Interviewer: How does a small helical binder hold a site that mixes oily side chains, exposed loop backbone and charges already comfortable in water? The target is an actinomycete methyltransferase domain-containing protein.

Its sequence: MAESDEQYDALGAVYERAKHIPTGLAERATLLSAVGDLRGKSVLDVACGTGFYARLFHDLGATKVVGVDSAGEMIGYARYVEGREPRGIGYEQHDATTLPVLGEFDVVTAVWLLGYADDEAALDAMVGNLVANLAPGGRLVVLVPNPEPDWDLYAQYGRYGYRITPTGPMNLKQPVVVHVLGDPPFDFDSFYWERGAFEGALTRAGLQDVTRQPVVTPDDDESWDALRRCPSFGVFTAVRDSA

The 68-residue starting binder: MRKLDEFAERYGEEAADVAERVFERLLERRREKGLDDEAILGMLWARFGDLEVARILLDVFKEFERER

Here is the predicted structure of the unmutated complex.
């Protein structure tokens, strides 16, 4: 029974570091702009990981927040934080491909989820499950690998906290390794889908106003210019028909 | 000797001048938005392009902040 608090605190430091590197700051700023005013809103955060964004959504005024992730370790950490500083956030372990209807939420978010679909049918199924949890008139916000990547730029992206290297052949999607800088550095796999794939899935699900959101950076300094021109992520918003 | 003066000796007066102007803006945003040290580090990292330099500057910034 290693002391759970120390184990969870160490896990949090490792898993949340990507949220604090420069591209993570831009990711957060862009996501928050995309979700809009959360005061009085219900939010479902799918693939919530450690609950980083779920907690932020609550702190920005959401009156109901539910976080879902397939990884028991992530949910365990999220619940640990909730126990120490209660916000009233509900955390559930679910796979996005079989996500049940948990309610009608004003806002549904999915950060770094859709790129992991095995194929277009799986992508459509994931989006369908997200929409099934969206209230009429509700807003879906997805954050995905940038559909228009610049691999030469990403090889030199260390100013923003990581580098991205294509691996394997392109098929439906380009497999990559993301090299997260820091102490210690770590790598993870990701997939950059063909241009139009995410927009197409959102449109096929019947969502309206499918829009790619502009990148938001922590300040206007020119040091962010390369990221603003070609971020490693893209944020799409869409609205479920109110009628 | 202030940590900013030590930085200037190691990295040059021009770099230290840039850092001081950056610190003034960062301090304003930190006080206004409640930015934590991790956010400040990330902004320094992007600005100066190097994590080790950013870590050194975060330490300098915290002294700068205490003196204001």
């Amino acid at each position: 029974m290693a002391e759970s608090d120390e184990q969870y605190d160490a896990l949090g430091a490792v898993y949340e570091r990507a949220k604090h590197i420069p591209t993570g700051l831009a990711e957060r700023a862009t996501l928050l702009s995309a979700v809009g005013d959360l005061r009085g809103k219900s939010v479902l955060d799918v693939a919530c990981g450690t609950g980083f964004y779920a907690r932020l959504f609550h702190d920005l005024g959401a009156t109901k927040v539910v976080g879902v992730d397939s990884a028991g370790e992530m949910i365990g950490y999220a619940r640990y934080v909730e126990g120490r500083e209660p916000r009233g956030i509900g955390y559930e372990q679910h796979d996005a491909t079989t996500l049940p209807v948990l309610g009608e939420f004003d806002v549904v978010t999915a950060v770094w989820l859709l790129g992991y679909a095995d194929d277009e049918a799986a992508l459509d199924a994931m989006v369908g499950n997200l929409v099934a949890n969206l209230a009429p008139g509700g807003r879906l916000v997805v954050l995905v690998p940038n559909p228009e990547p610049d691999w030469d730029l990403y090889a030199q992206y260390g100013r923003y906290g990581y580098r991205i290297t294509p691996t394997g052949p392109m098929n439906l999607k380009q497999p990559v390794v993301v090299h997260v800088l820091g102490d210690p550095p770590f790598d993870f796999d990701s997939f950059y889908w063909e241009r139009g794939a995410f927009e197409g899935a959102l449109t096929r699900a019947g969502l309206q106003d499918v829009t790619r959101q502009p990148v938001v950076t922590p300040d206007d300094d020119e040091s962010w210019d390369a990221l603003r021109r070609c971020p490693s992520f893209g944020v799409f918003t869409a609205v479920r028909d109110s009628a | 000797m202030r940590k900013l003066d030590e930085f200037a000796e190691r990295y040059g007066e021009e770099a230290a001048d840039v850092a001081e102007r950056v610190f003034e803006r960062l301090l304003e945003r930190r006080r206004e938005k409640g930015l934590d040290d991790e956010a400040i580090l990330g902004m320094l990292w992007a600005r100066f392009g190097d994590l080790e330099v950013a870590r050194i500057l975060l330490d300098v910034f915290k002294e700068f902040e205490r003196e204001r």

Designer: It has to repay the cost of displacing that water. Every structure and outcome here is computed, and nothing is measured. Each mutant is compared with the incumbent, the best design so far.

Interviewer: What happens with binder Leu51 to Lys and Arg55 to Ala?

Designer: Predicted affinity falls sharply, and no reliable pose emerges. In the incumbent, Leu51 grazes target Gly182 and Arg55 forms a salt bridge with target Asp183. Adding a charge at one and removing it at the other could each matter.

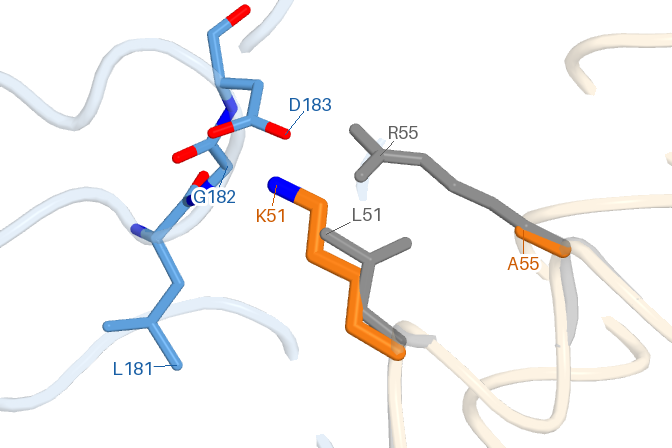
Leu51 to Lys and Arg55 to Ala, overlaid on the earlier pose near Leu181, Gly182 and Asp183, with old side chains gray, new ones orange and target residues blue. Each close-up shows one of several predicted models, with close polar atoms joined by dashes; the text counts only contacts that most of the models share.

Interviewer: And Trp45 to Tyr with Arg47 to Asn?

Designer: The pair is predicted to impair binding severely, leaving the pose uncertain. Trp45 lies against target Ile21, Pro22, Arg159, Gly161 and Leu181, and hydrogen-bonds to the Gly158 backbone. Arg47 pairs with target Asp221. Tyrosine offers a smaller ring and asparagine no charge, so either could be responsible.

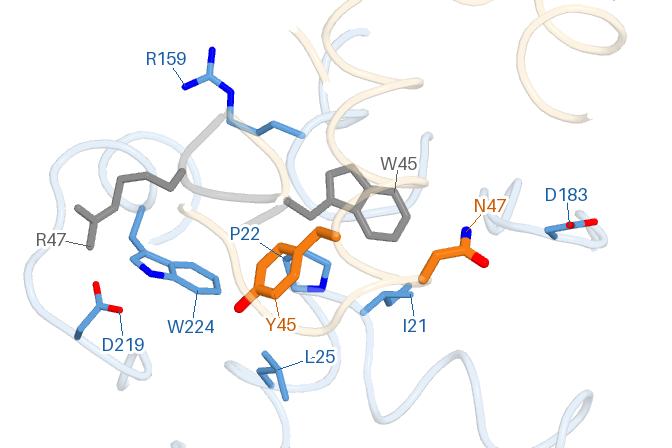
Trp45 to Tyr and Arg47 to Asn, with target Ile21, Pro22, Arg159 and Asp219.

Interviewer: What about Arg47 to Lys?

Designer: Predicted affinity increases, and this becomes the incumbent. Like arginine, lysine rests against target Asp221, forms the salt bridge and hydrogen-bonds through its backbone to target Arg159. Those unchanged contacts don't explain the gain.

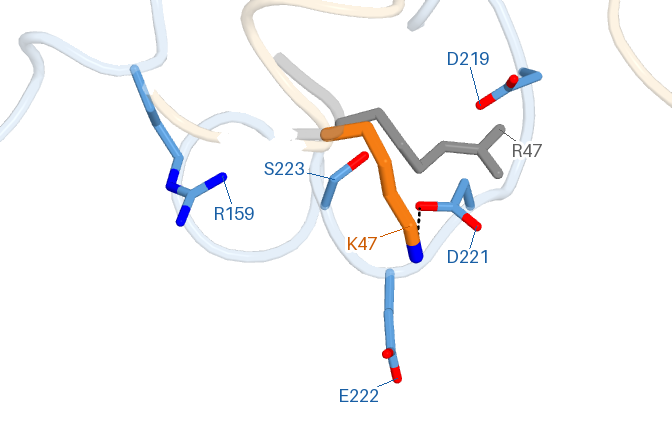
Arg47 to Lys, with target Arg159, Asp219 and Asp221.

Interviewer: Suppose Ala46 goes to Gln and Lys47 to Arg.

Designer: That is computed to be highly unfavorable, with no dependable pose. Ala46 nestles against target Pro22, Tyr160 and Trp224, where a polar amide may fit poorly. Since the starting binder docks with Arg47, I suspect the glutamine, though it isn't tested alone.

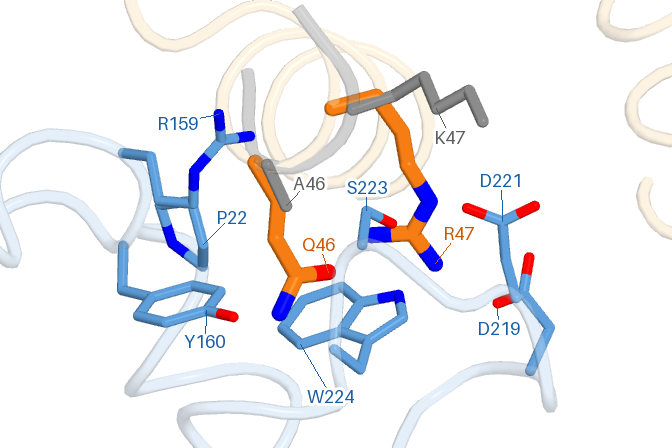
Ala46 to Gln and Lys47 to Arg, overlaid on the earlier pose near target Pro22, Tyr160, Asp221 and Trp224.

Interviewer: How does Glu38 to Leu fare?

Designer: It is predicted to improve binding, and is kept. Glutamate touches target His20 and hydrogen-bonds to it, whereas leucine only packs there. Covering the ring with a nonpolar group may be worth more than a bond that competes with water.

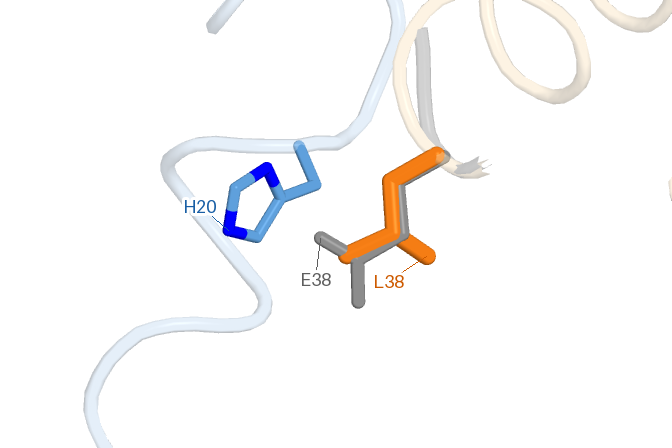
Glu38 to Leu beside target His20.

Interviewer: And Met43 to His?

Designer: Predicted affinity drops steeply. Methionine lies against target Pro218 and Asp219. Histidine keeps the proline contact and hydrogen-bonds to Asp219, but a rigid polar ring probably fills this space less well than a flexible, oily chain.

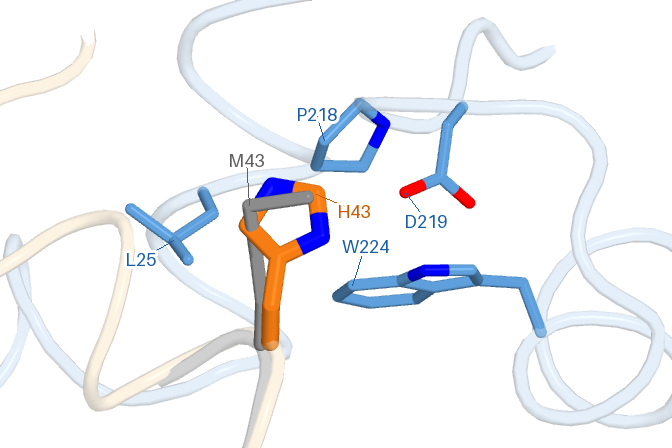
Met43 to His, with target Leu25, Pro218, Asp219 and Trp224.

Interviewer: What comes of Ala15 to Lys with Arg29 to Met?

Designer: Predicted affinity rises, so both are carried forward. Position 15 has no lasting target contact either way. Methionine keeps Arg29's packing against target Asp219 but gives up its hydrogen bond to the Pro218 backbone. The contacts offer no clear reason, and neither mutation can be credited alone.

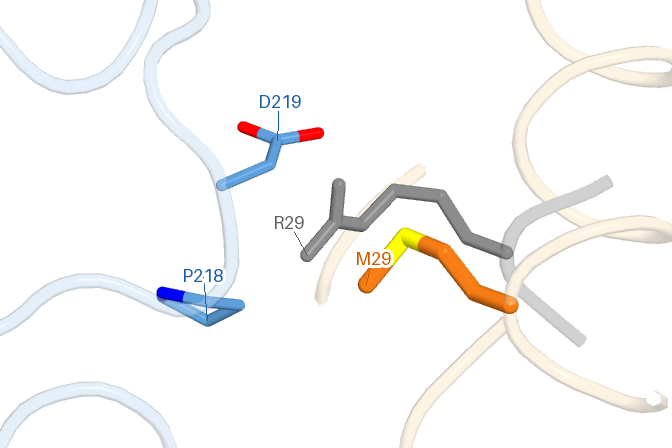
Arg29 to Met, with target Pro218 and Asp219.

Interviewer: What does binder Arg25 to Met do?

Designer: It is predicted to impair binding greatly. The salt bridge to target Asp219 dwindles to a glancing contact. Binder Lys47 picks up that aspartate, but Met43 loses it, and Ala46 loses target Tyr160. Arg25's charge pairing may help seat the neighboring helix too.

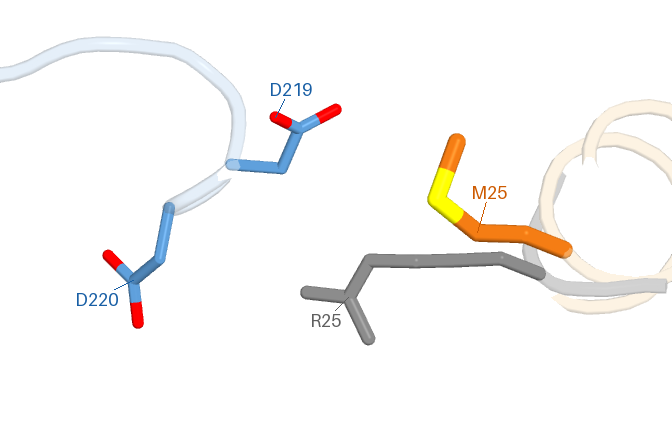
Arg25 to Met, with target Asp219 and Asp220.

Interviewer: And Arg25 to Lys together with Trp45 to Glu?

Designer: Predicted affinity decreases drastically, and the binder has no convincing pose. Lysine could in principle still pair with target Asp219. Glutamate puts a charge where the indole covers target Ile21, Pro22 and Leu181, which looks the likelier cause, although the two aren't separated.

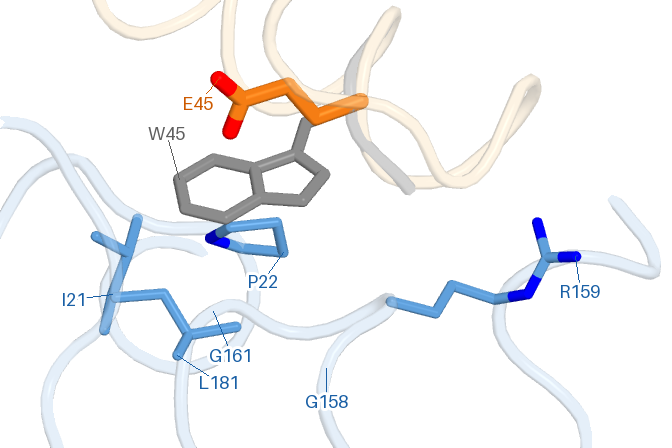
Trp45 to Glu, overlaid on the earlier pose near target Ile21, Pro22, Gly158 and Leu181.

Interviewer: How about Ala39 to Asp with Leu41 to Glu?

Designer: The pair is computed to be favorable and gives the new incumbent. Alanine only brushes target Leu25 and Arg28, while aspartate packs against Leu25, forms a salt bridge with Arg28 and hydrogen-bonds to His20. Position 41 makes no persistent contact before or after. Binder Met43 trades target Asp219 for Leu25, and Ala46 loses Tyr160. The aspartate's contacts are suggestive, but Glu41 may contribute.

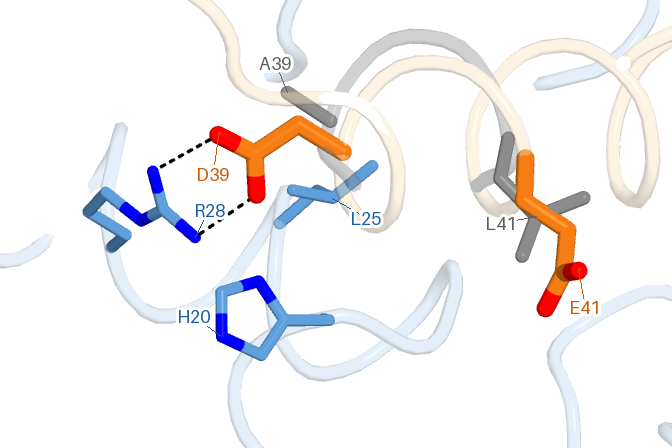
Ala39 to Asp and Leu41 to Glu, with target His20, Leu25 and Arg28.

Interviewer: What if Leu38 returns to Glu?

Designer: Predicted affinity falls. Both residues pack against target His20, but binder Lys47 loses its backbone hydrogen bond to target Arg159. Leucine now comes out ahead in two backgrounds, which supports a nonpolar preference here.

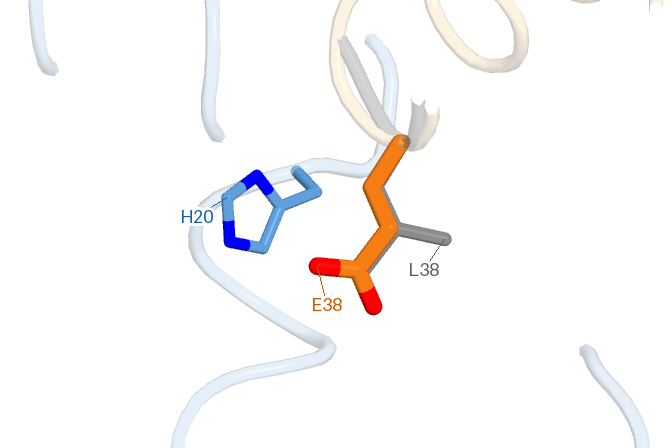
Leu38 to Glu beside target His20.

Interviewer: And Asp39 to Ser?

Designer: Predicted affinity is essentially unchanged, so Asp39 stays. Serine hydrogen-bonds to target Arg28 in place of the salt bridge and lets go of His20 and Leu25. Binder Glu41 gains a salt bridge to target Arg17, Met43 moves from Leu25 back to Asp219, and Ala46 regains Tyr160. These shifts may compensate, so a charge at 39 seems optional.

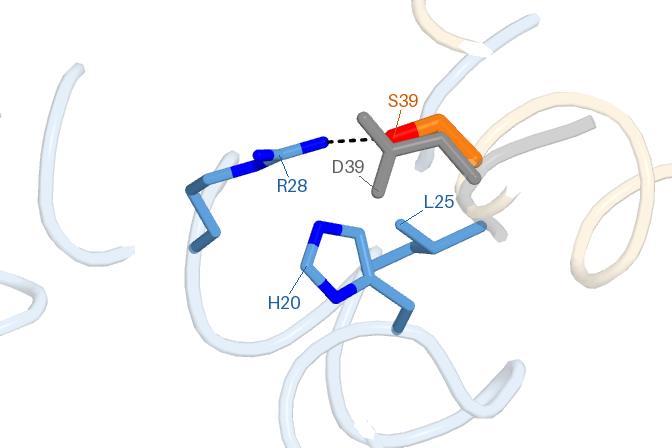
Asp39 to Ser, with target His20, Leu25 and Arg28.

Interviewer: What is the result of Ala46 to Met with Arg55 to Pro?

Designer: Predicted affinity decreases. Methionine keeps alanine's contacts and adds target Tyr160 and Ser223, so a longer chain can be accommodated. Binder Met29 and Lys47 gain contacts with target Asp219, and Lys33 with Pro218, while Trp45 loses Arg159. Proline abandons the salt bridge to target Asp183 and may distort the binder's fourth helix, but its share of the loss is unknown.

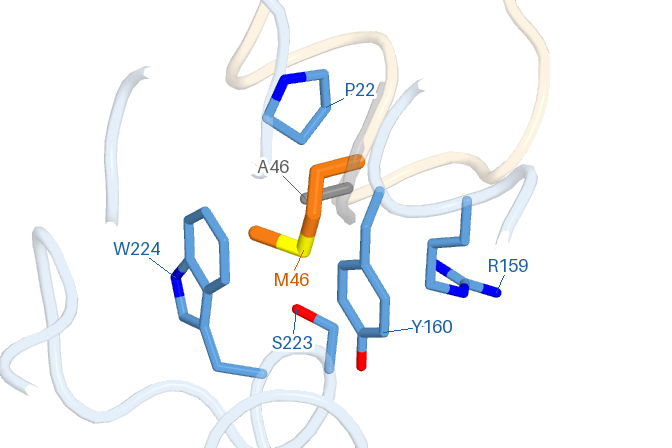
Ala46 to Met, with target Pro22, Tyr160, Ser223 and Trp224.

Interviewer: And Gly42 to Gln?

Designer: It is computed to be strongly unfavorable. Glycine just skims target His20, Pro22 and Leu25. Glutamine presses on all three and on Ile21, whose backbone it hydrogen-bonds. Binder Arg25 gains target Asp221 and Ala46 regains Tyr160, but Asp39 loses its bond to His20. Despite the extra contacts, the side chain probably crowds a spot where the helix needs to sit close.

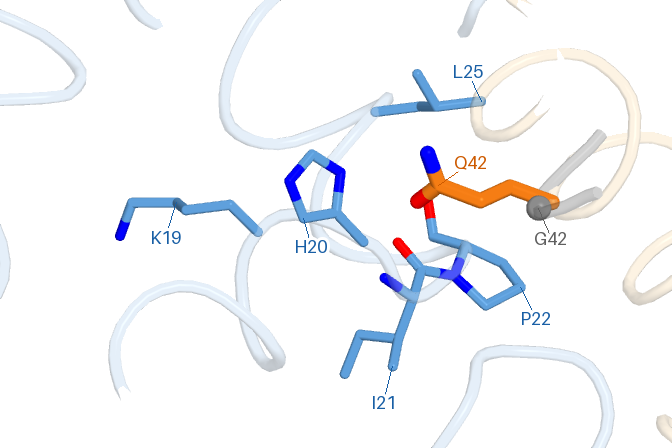
Gly42 to Gln, with target His20, Ile21, Pro22 and Leu25.

Interviewer: What about binder Val22 to Ala?

Designer: Predicted affinity holds about level, and valine stays. Neither residue makes sustained contact with the target, so trimming this position plausibly leaves the interface alone.

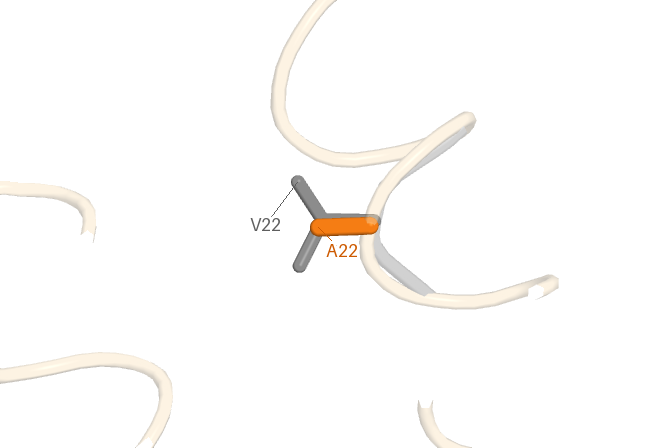
Val22 to Ala, with no target residue near enough to draw.

Interviewer: And Lys33 to Ala?

Designer: It is computed to be roughly neutral, and isn't adopted. Lysine only grazes target Pro218, and losing so light a touch apparently costs little.

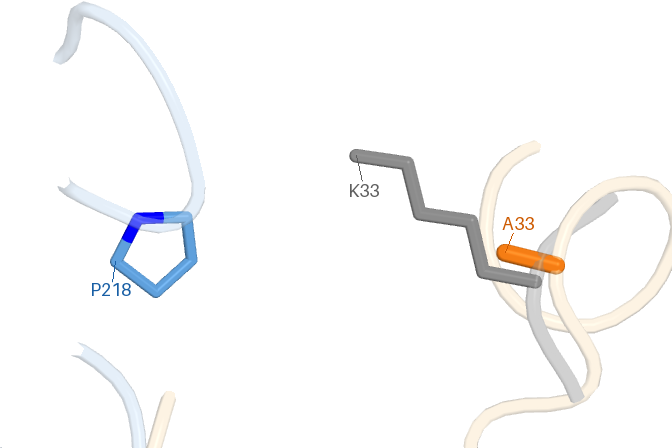
Lys33 to Ala near target Pro218.

Interviewer: Which design comes out best overall?

Designer: The incumbent carrying Lys15, Met29, Leu38, Asp39, Glu41 and Lys47. Its predicted binding is far better than the starting design's, and its interface is modelled with confidence.

Its sequence: MRKLDEFAERYGEEKADVAERVFERLLEMRREKGLDDLDIEGMLWAKFGDLEVARILLDVFKEFERER

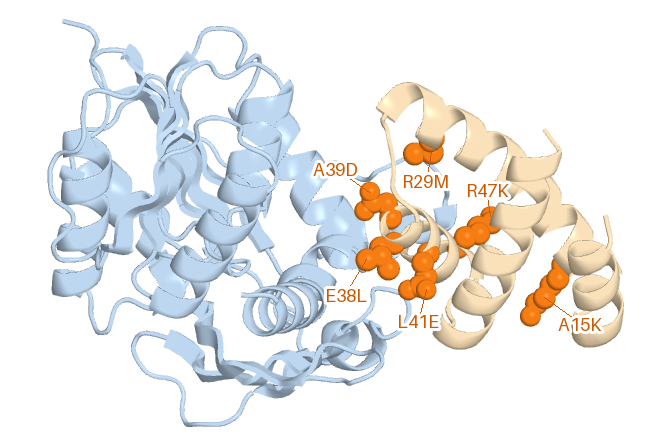
The final complex, with the target pale blue, the binder pale orange and side chains that differ from the start as orange spheres.

Interviewer: So what does this target want from a binder?

Designer: The predictions favor a close-fitting third helix with a largely nonpolar face. Trp45 covers the patch around target Ile21, Pro22 and Leu181, and Ala46 meets Pro22 and Trp224, although both are only ever mutated alongside other residues. Single mutations support Leu38 against target His20, Met43 against Pro218, and glycine at 42.

Around that face, they favor positive side chains near the target's aspartates: Arg25 for Asp219, lysine over arginine at 47 for Asp221 and, less certainly, Arg55 for Asp183. A small polar residue at 39, aspartate or serine, suits target Arg28.

They argue against bulk at 42, glutamate at 38, histidine at 43 and methionine at 25, and more tentatively against replacing Trp45 or putting a polar group at 46. An added hydrogen bond or contact is no guarantee of higher predicted affinity.